# Shaping a minibinder against a Xanthomonas DUF6984 protein

The target is a DUF6984 family protein from Xanthomonas campestris, or possibly one domain of it. Its site spans strands and loops, mixing aromatic and charged side chains.

Target sequence: MNMRALYEFEKNLIDRVAESISGEAGVQLRLDARAASAVDCYSDYSKVSFIIDGYERPLYRGQRQFPAEIRAFDSDEEELTLNLYGDSNGRLFELEVIRWGGGQVISPRWDSLSIF

Starting helical minibinder, 93 residues: MDYDEEEYERILKKYMKELVEYLEEEPGFKIDEEDYDELYEIVKFNVDRRLKHNRDDIDEEELEDTVQRIVRQVAKMIKRAGDVREFLKKVFK

This is the structural model for those sequences.
């Protein structure tokens, strides 16, 4: 398991999701992003797990998607759906990238990112 | 604390039925068995990936939420592709 710093596009994505969430939940998500390291779970960019410095996750984490619809386009213009998840305490947990036509995620065009 | 294979299959079929009903709202359009099986495979693959690659056990409510969410996302992709078969062509058909 190799931990890395978040890429700038990951920080931007999380910040934009946090902006769409009013109140303490959005603030916490921004704080989590500042304290997080990332783990690439697969060789393609289909799943990133986050580890928050100084935070011990509950044994049962749950899967709670932050309430944002996130879209991007892969390098071959196939649409990607991105899902940002929190754990049962609402803390930054995981980024999932789905290429619905199957196959591996190739190379997302991060300037195509849309959040609704 | 968890769900069994029978409950998993039941939930998948429940929301696949919902997907089919949504797609068949278009007059004169019907999903044939081959298209249904391929859609089912796509949905199941993505649900399996979400569930099996998490490190936590999940309960039936979380499974149902996951299946429903993935089915809705597939519906959006099909609408964007223009029809079911165009969407399926992009997946190794």

Nothing here is measured; all structures and outcomes are predictions.

Initially, binder helices 2, 3 and 4 all touch target Trp100. Each mutant is built on, and compared with, the best design so far, the incumbent. Residues belong to the binder unless marked as the target's.

## 1. Arg50 to Tyr, Ile58 to Val, Phe87 to Leu

These changes leave a weaker predicted binder. Arg50, in helix 2, hydrogen-bonds to target Gln63 and pairs with target Glu94, a salt bridge tyrosine cannot make. Ile58 only grazes the target, and Phe87 has no stable contact. The mutant cannot be placed reliably, so the cause is uncertain.

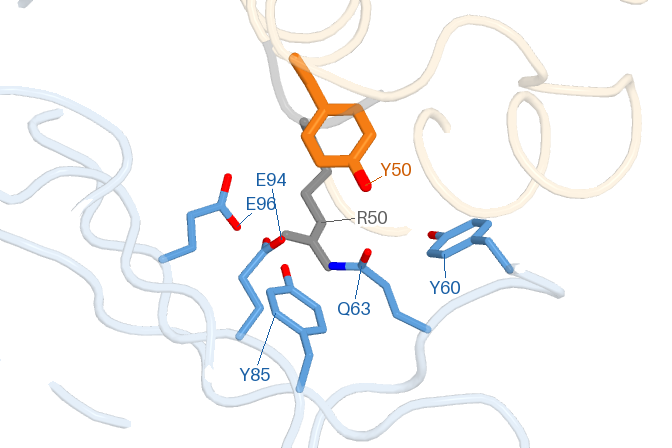
Arg50 to Tyr near target Gln63 and Glu94, with the old side chain gray, the new orange and target residues blue. Here and below, any dashes link polar atoms that lie close in one sampled model; the text counts only contacts that most of the models share.

## 2. Arg50 to Glu, Arg69 to Val, Ile70 to Val

This mutant is expected to lose affinity. In helix 3, Arg69 hydrogen-bonds to target Gln65 and Ile70 rests on target Trp100. No dependable pose emerges, but valines may fall short of those partners, and Glu50 may repel target Glu94.

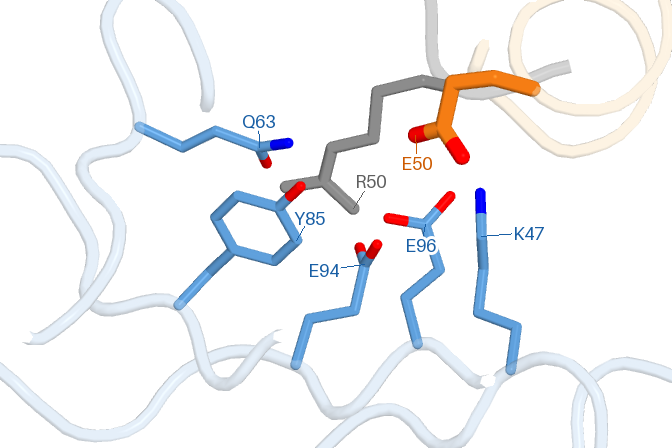
Arg50 to Glu near target Lys47, Glu94 and Glu96.

## 3. Ile42 to Val, Asn46 to His, Gln73 to Asn

Together these seem to help predicted binding, giving a new incumbent. Asn73 keeps the hydrogen bond to target Asn83 and packing on target Trp100, while trading target Thr81 for Ile98. His46 preserves the tryptophan contact; Val42 loses a faint one.

The pose shifts: Arg69 takes over Arg50's bonds to target Gln63 and Glu94, and also pairs with target Glu96. The shorter amide may permit this reseating, though no change is isolated.

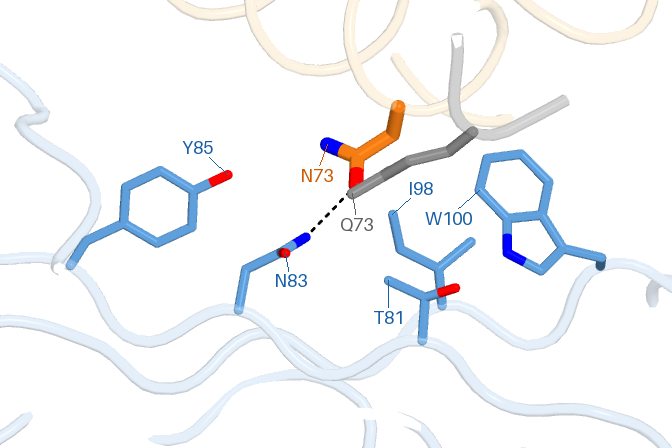
Gln73 to Asn near target Asn83, Ile98 and Trp100.

## 4. Arg50 to Phe, Arg80 to Gln

This pair is modelled as affinity-lowering. The incumbent's Arg50 bonds to target Glu96 and the backbone of target Val97; phenylalanine instead leans on target Lys47, with a backbone hydrogen bond to target Tyr42. Gln80 gives up a salt bridge to target Glu79. Lost charge pairing plausibly explains the decline.

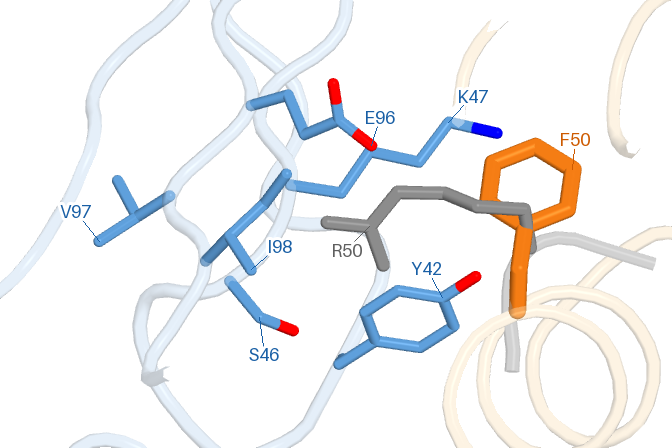
Arg50 to Phe near target Tyr42, Lys47 and Glu96.

## 5. Arg50 to His, Val91 to Met

These make for a worse predicted binder. Histidine, shorter and mostly neutral, is unlikely to preserve the salt bridge with target Glu96. Methionine adds bulk where helix 4 skims target Trp100 and Gly101. Without a trustworthy pose, neither effect can be checked.

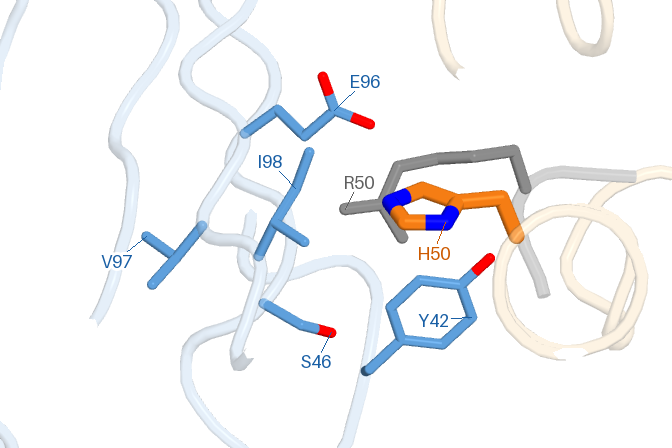
Arg50 to His near target Glu96 and Val97.

## 6. Arg50 to Glu, Lys93 to Val

As a result, computed affinity decreases. Glu50 pairs with target Lys47 but sits near the acidic target Glu94 and Glu96. At the binder's tail, Val93 drops the salt bridge to target Glu78. Repulsion and lost pairings probably outweigh the new bridge.

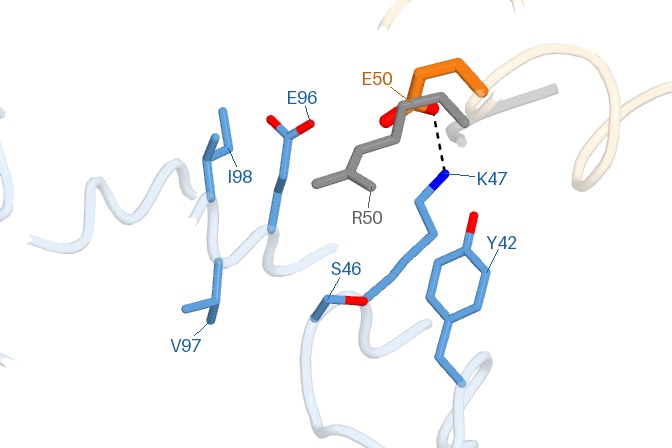
Arg50 to Glu near target Lys47 and Glu96.

## 7. Asp65 to Glu, Val74 to Arg

These helix 3 changes leave a far weaker predicted binder. Asp65 lies against target Gln63, and Val74 against target Trp100. The mutant finds no convincing pose; a long, charged arginine may fit poorly where a compact hydrophobe meets the ring.

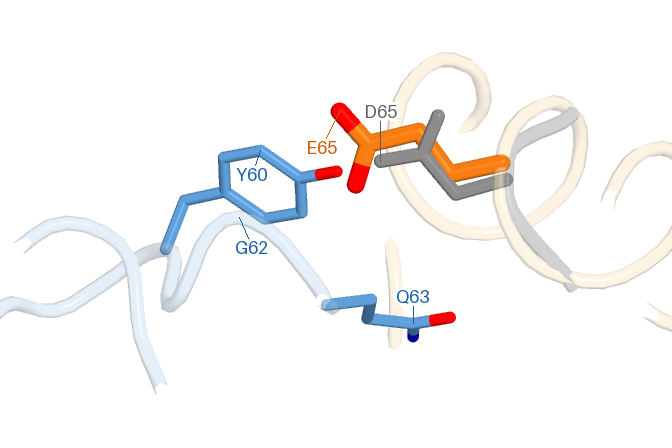
Asp65 to Glu, overlaid on the earlier pose, near target Tyr60, Gly62 and Gln63.

## 8. Tyr40 to Phe, Arg50 to Ser

This mutant is expected to roughly match the incumbent's affinity, and is not kept. Position 40 makes no lasting contact either way. Ser50 exchanges arginine's contacts for a backbone hydrogen bond to target Lys47. Arg69 loses its salt bridges, perhaps offset by Lys52 and His53 settling against target Tyr42 and Cys41, respectively.

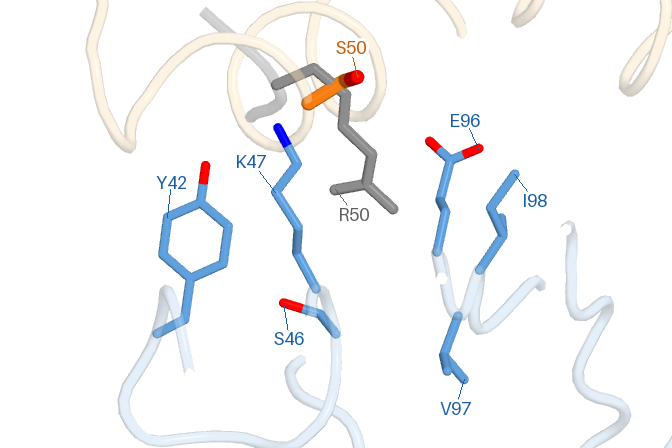
Arg50 to Ser near target Tyr42, Lys47 and Glu96.

## 9. Arg49 to Gln, Arg69 to Lys

This pair seems not to matter for predicted binding, so the incumbent stays. Gln49 loses the salt bridge to target Asp44. Lys69 touches target Gln63 and Tyr85 but lacks arginine's salt bridges. A new pairing of Glu61 with target Arg61 may compensate.

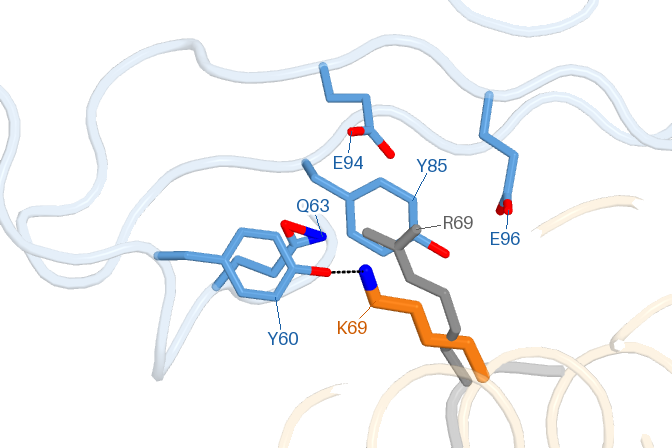
Arg69 to Lys near target Gln63, Tyr85, Glu94 and Glu96.

## 10. Glu7 to Phe, Arg49 to Lys, His53 to Asp

This mutant is modelled as affinity-enhancing and becomes the incumbent. Lys49, in helix 2, retains the bridge to target Asp44 and adds a hydrogen bond to the backbone of target Gly103. Loop residue 53 stops touching target Tyr42, and position 7 stays off the interface. The added bond may help, but the changes cannot be separated.

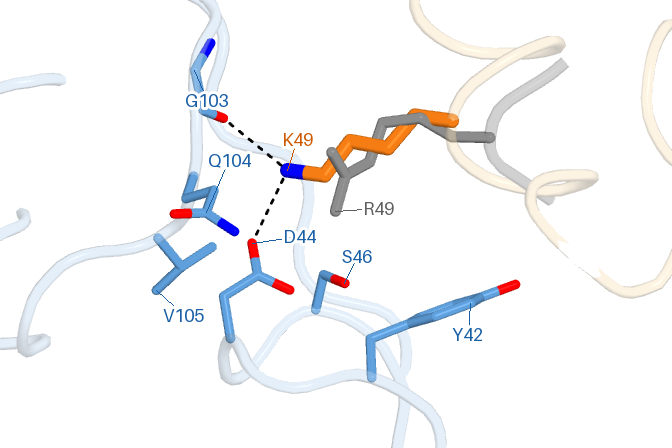
Arg49 to Lys near target Asp44 and Gly103.

## 11. Asn54 to Arg, Glu62 to Asp, Met77 to Phe

These make for a worse binder in the prediction. Loop residue 54, previously marginal, brings positive charge near target Lys47 and Arg61. The shorter Asp62 leaves target Tyr60, while Phe77 keeps methionine's partners, target Glu79 and Trp100. Lys49 also loses its new hydrogen bond. Repulsion and lost contacts probably both contribute.

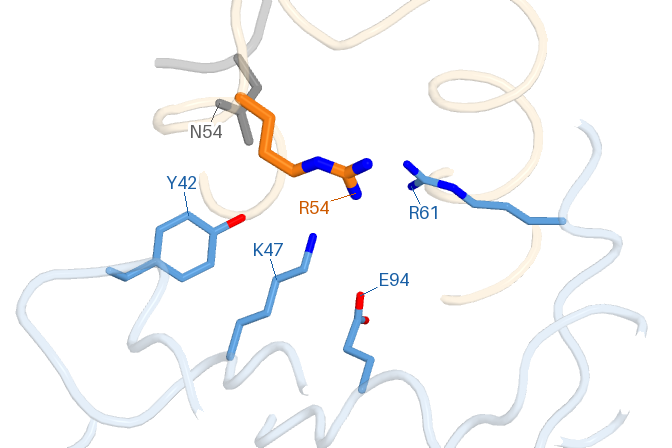
Asn54 to Arg near target Lys47 and Arg61.

## 12. Arg50 to Ser, Met77 to Glu

Computed affinity increases, and both changes carry forward. Ser50 forgoes the bridge to target Glu96 but makes backbone hydrogen bonds with target Tyr42 and Lys47. Glu77, in helix 3, still lies against target Trp100, now hydrogen-bonds to it, and pairs with target Arg71, despite the nearby acid of target Glu79.

Since the earlier Ser50 mutant is neutral, Glu77 may supply the gain, although the backgrounds differ.

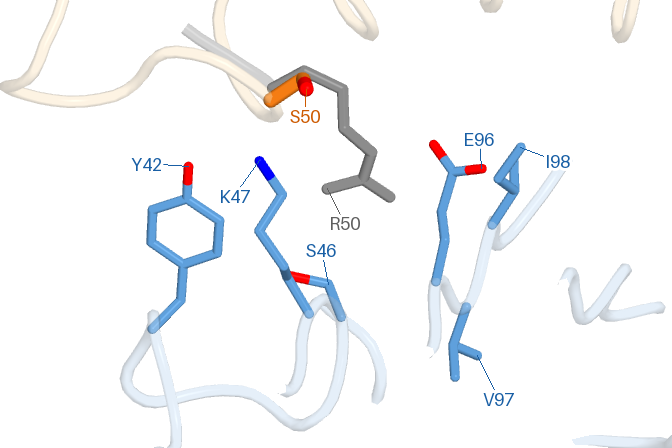
Arg50 to Ser near target Tyr42, Lys47 and Glu96.

## 13. Lys52 to Glu, Ile70 to Met

These leave a stronger predicted binder, the new incumbent. Ile70 only brushes target Glu96, whereas flexible Met70 reaches the hydrophobic target Ile98. Position 52 stays against target Tyr42 despite its reversed charge. His46 gains packing against target Ile98 and Trp100, and Asp53 hydrogen-bonds to target Tyr42, suggesting a snugger fit in both regions.

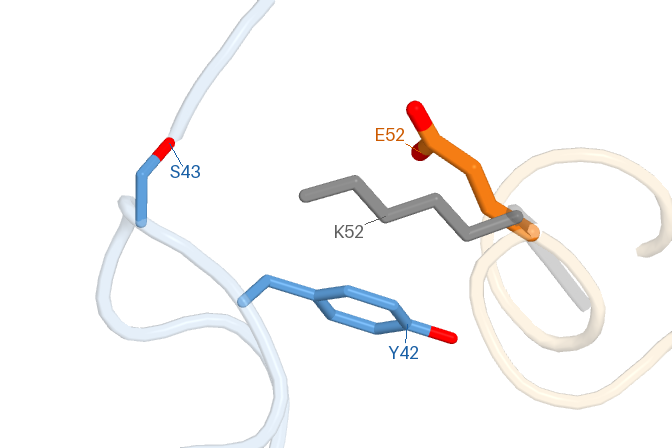
Lys52 to Glu near target Tyr42 and Ser43.

## 14. Phe45 to Leu, Asn73 to Tyr

This mutant is expected to lose much affinity. Tyr73 retains packing but hydrogen-bonds to target Tyr85 instead of target Asn83, while Leu45 loses a glancing contact with target Gly103. Hydrogen bonds from Ser50 to target Tyr42 and Arg69 to target Tyr60 also vanish, so the large ring may unsettle the wider interface.

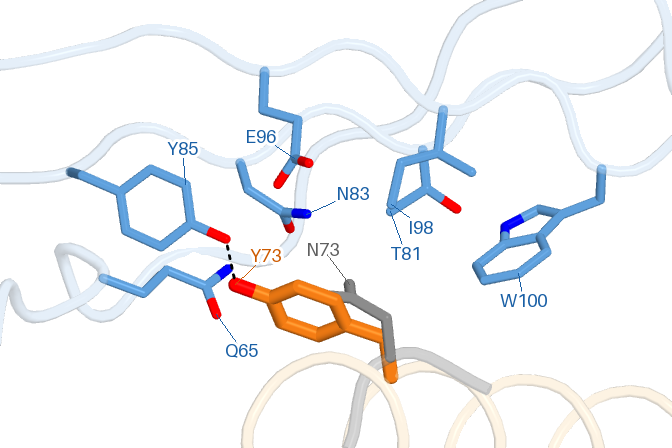
Asn73 to Tyr near target Asn83, Tyr85 and Trp100.

## 15. Pro27 to Leu, Arg55 to Leu, Glu86 to Ala

These seem to make little difference to predicted binding and are not kept. The two loop positions and helix 4's position 86 have no persistent target contact before or after, which probably explains the tolerance.

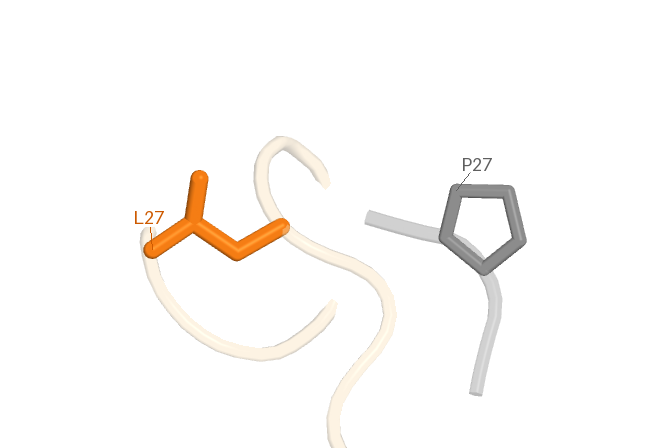
Pro27 to Leu, with the old binder overlaid on the new pose and no target residue close enough to draw.

## 16. Val91 to Gly, Lys93 to Asp

This pair is modelled as sharply affinity-lowering. Asp93 loses the bridge to target Glu78, while Gly91, like valine, only skirts target Trp100 and Gly101. Arg69 and Glu77 lose hydrogen bonds to target Tyr60 and Thr81, respectively. Glycine may also loosen helix 4, which contacts alone cannot show.

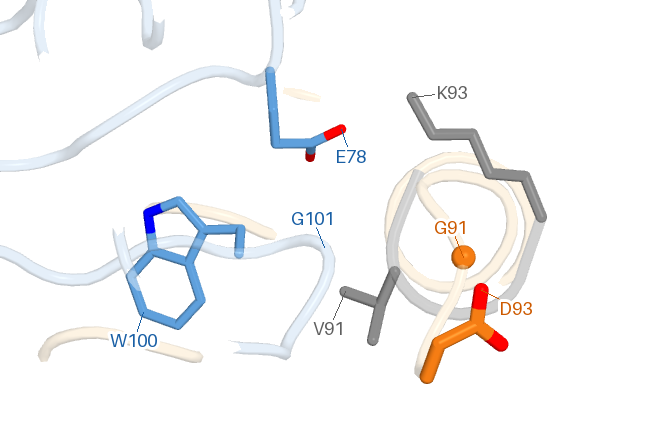
Val91 to Gly and Lys93 to Asp near target Glu78, Trp100 and Gly101.

## What this target wants

Mutant 13 is the overall best, combining the changes of mutants 3, 10, 12 and 13. It is predicted to bind far better than the start, with a confidently modelled interface.

Final sequence: MDYDEEFYERILKKYMKELVEYLEEEPGFKIDEEDYDELYEVVKFHVDKSLEDNRDDIDEEELEDTVQRMVRNVAKEIKRAGDVREFLKKVFK

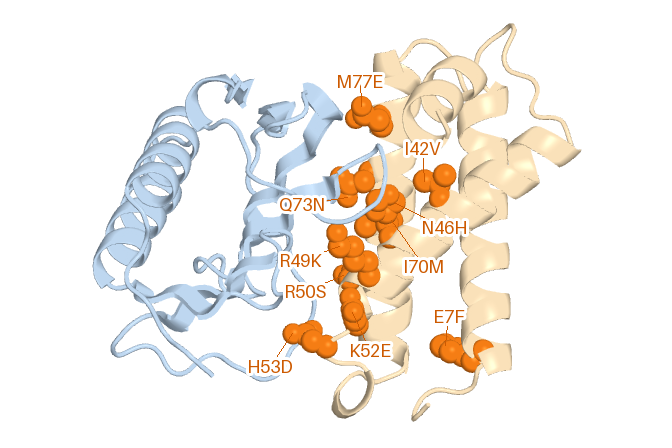
The final complex, target pale blue and binder pale orange, with side chains that differ from the start as orange spheres.

The predictions favor packing around target Ile98 and Trp100, supplied by His46, Met70, Val74 and Phe87, with a short amide at 73 bonding to target Asn83. Around this core they favor complementary charges: Lys49 for target Asp44, Lys76 for target Glu69, Glu77 for target Arg71, Arg80 and Lys90 for target Glu79, and Lys93 for target Glu78. Arg69 engages target Tyr60, Gln63 and Tyr85, while Ser50, Glu52 and Asp53 meet target Tyr42.

Position 50 accommodates arginine or serine, whereas mutants with a ring or glutamate there fare worse. The predictions also disfavor mutants with bulk at 73, arginine at 54 or 74, glycine at 91, or no lysine at 93. Every mutant combines changes, so these individual preferences remain inferences.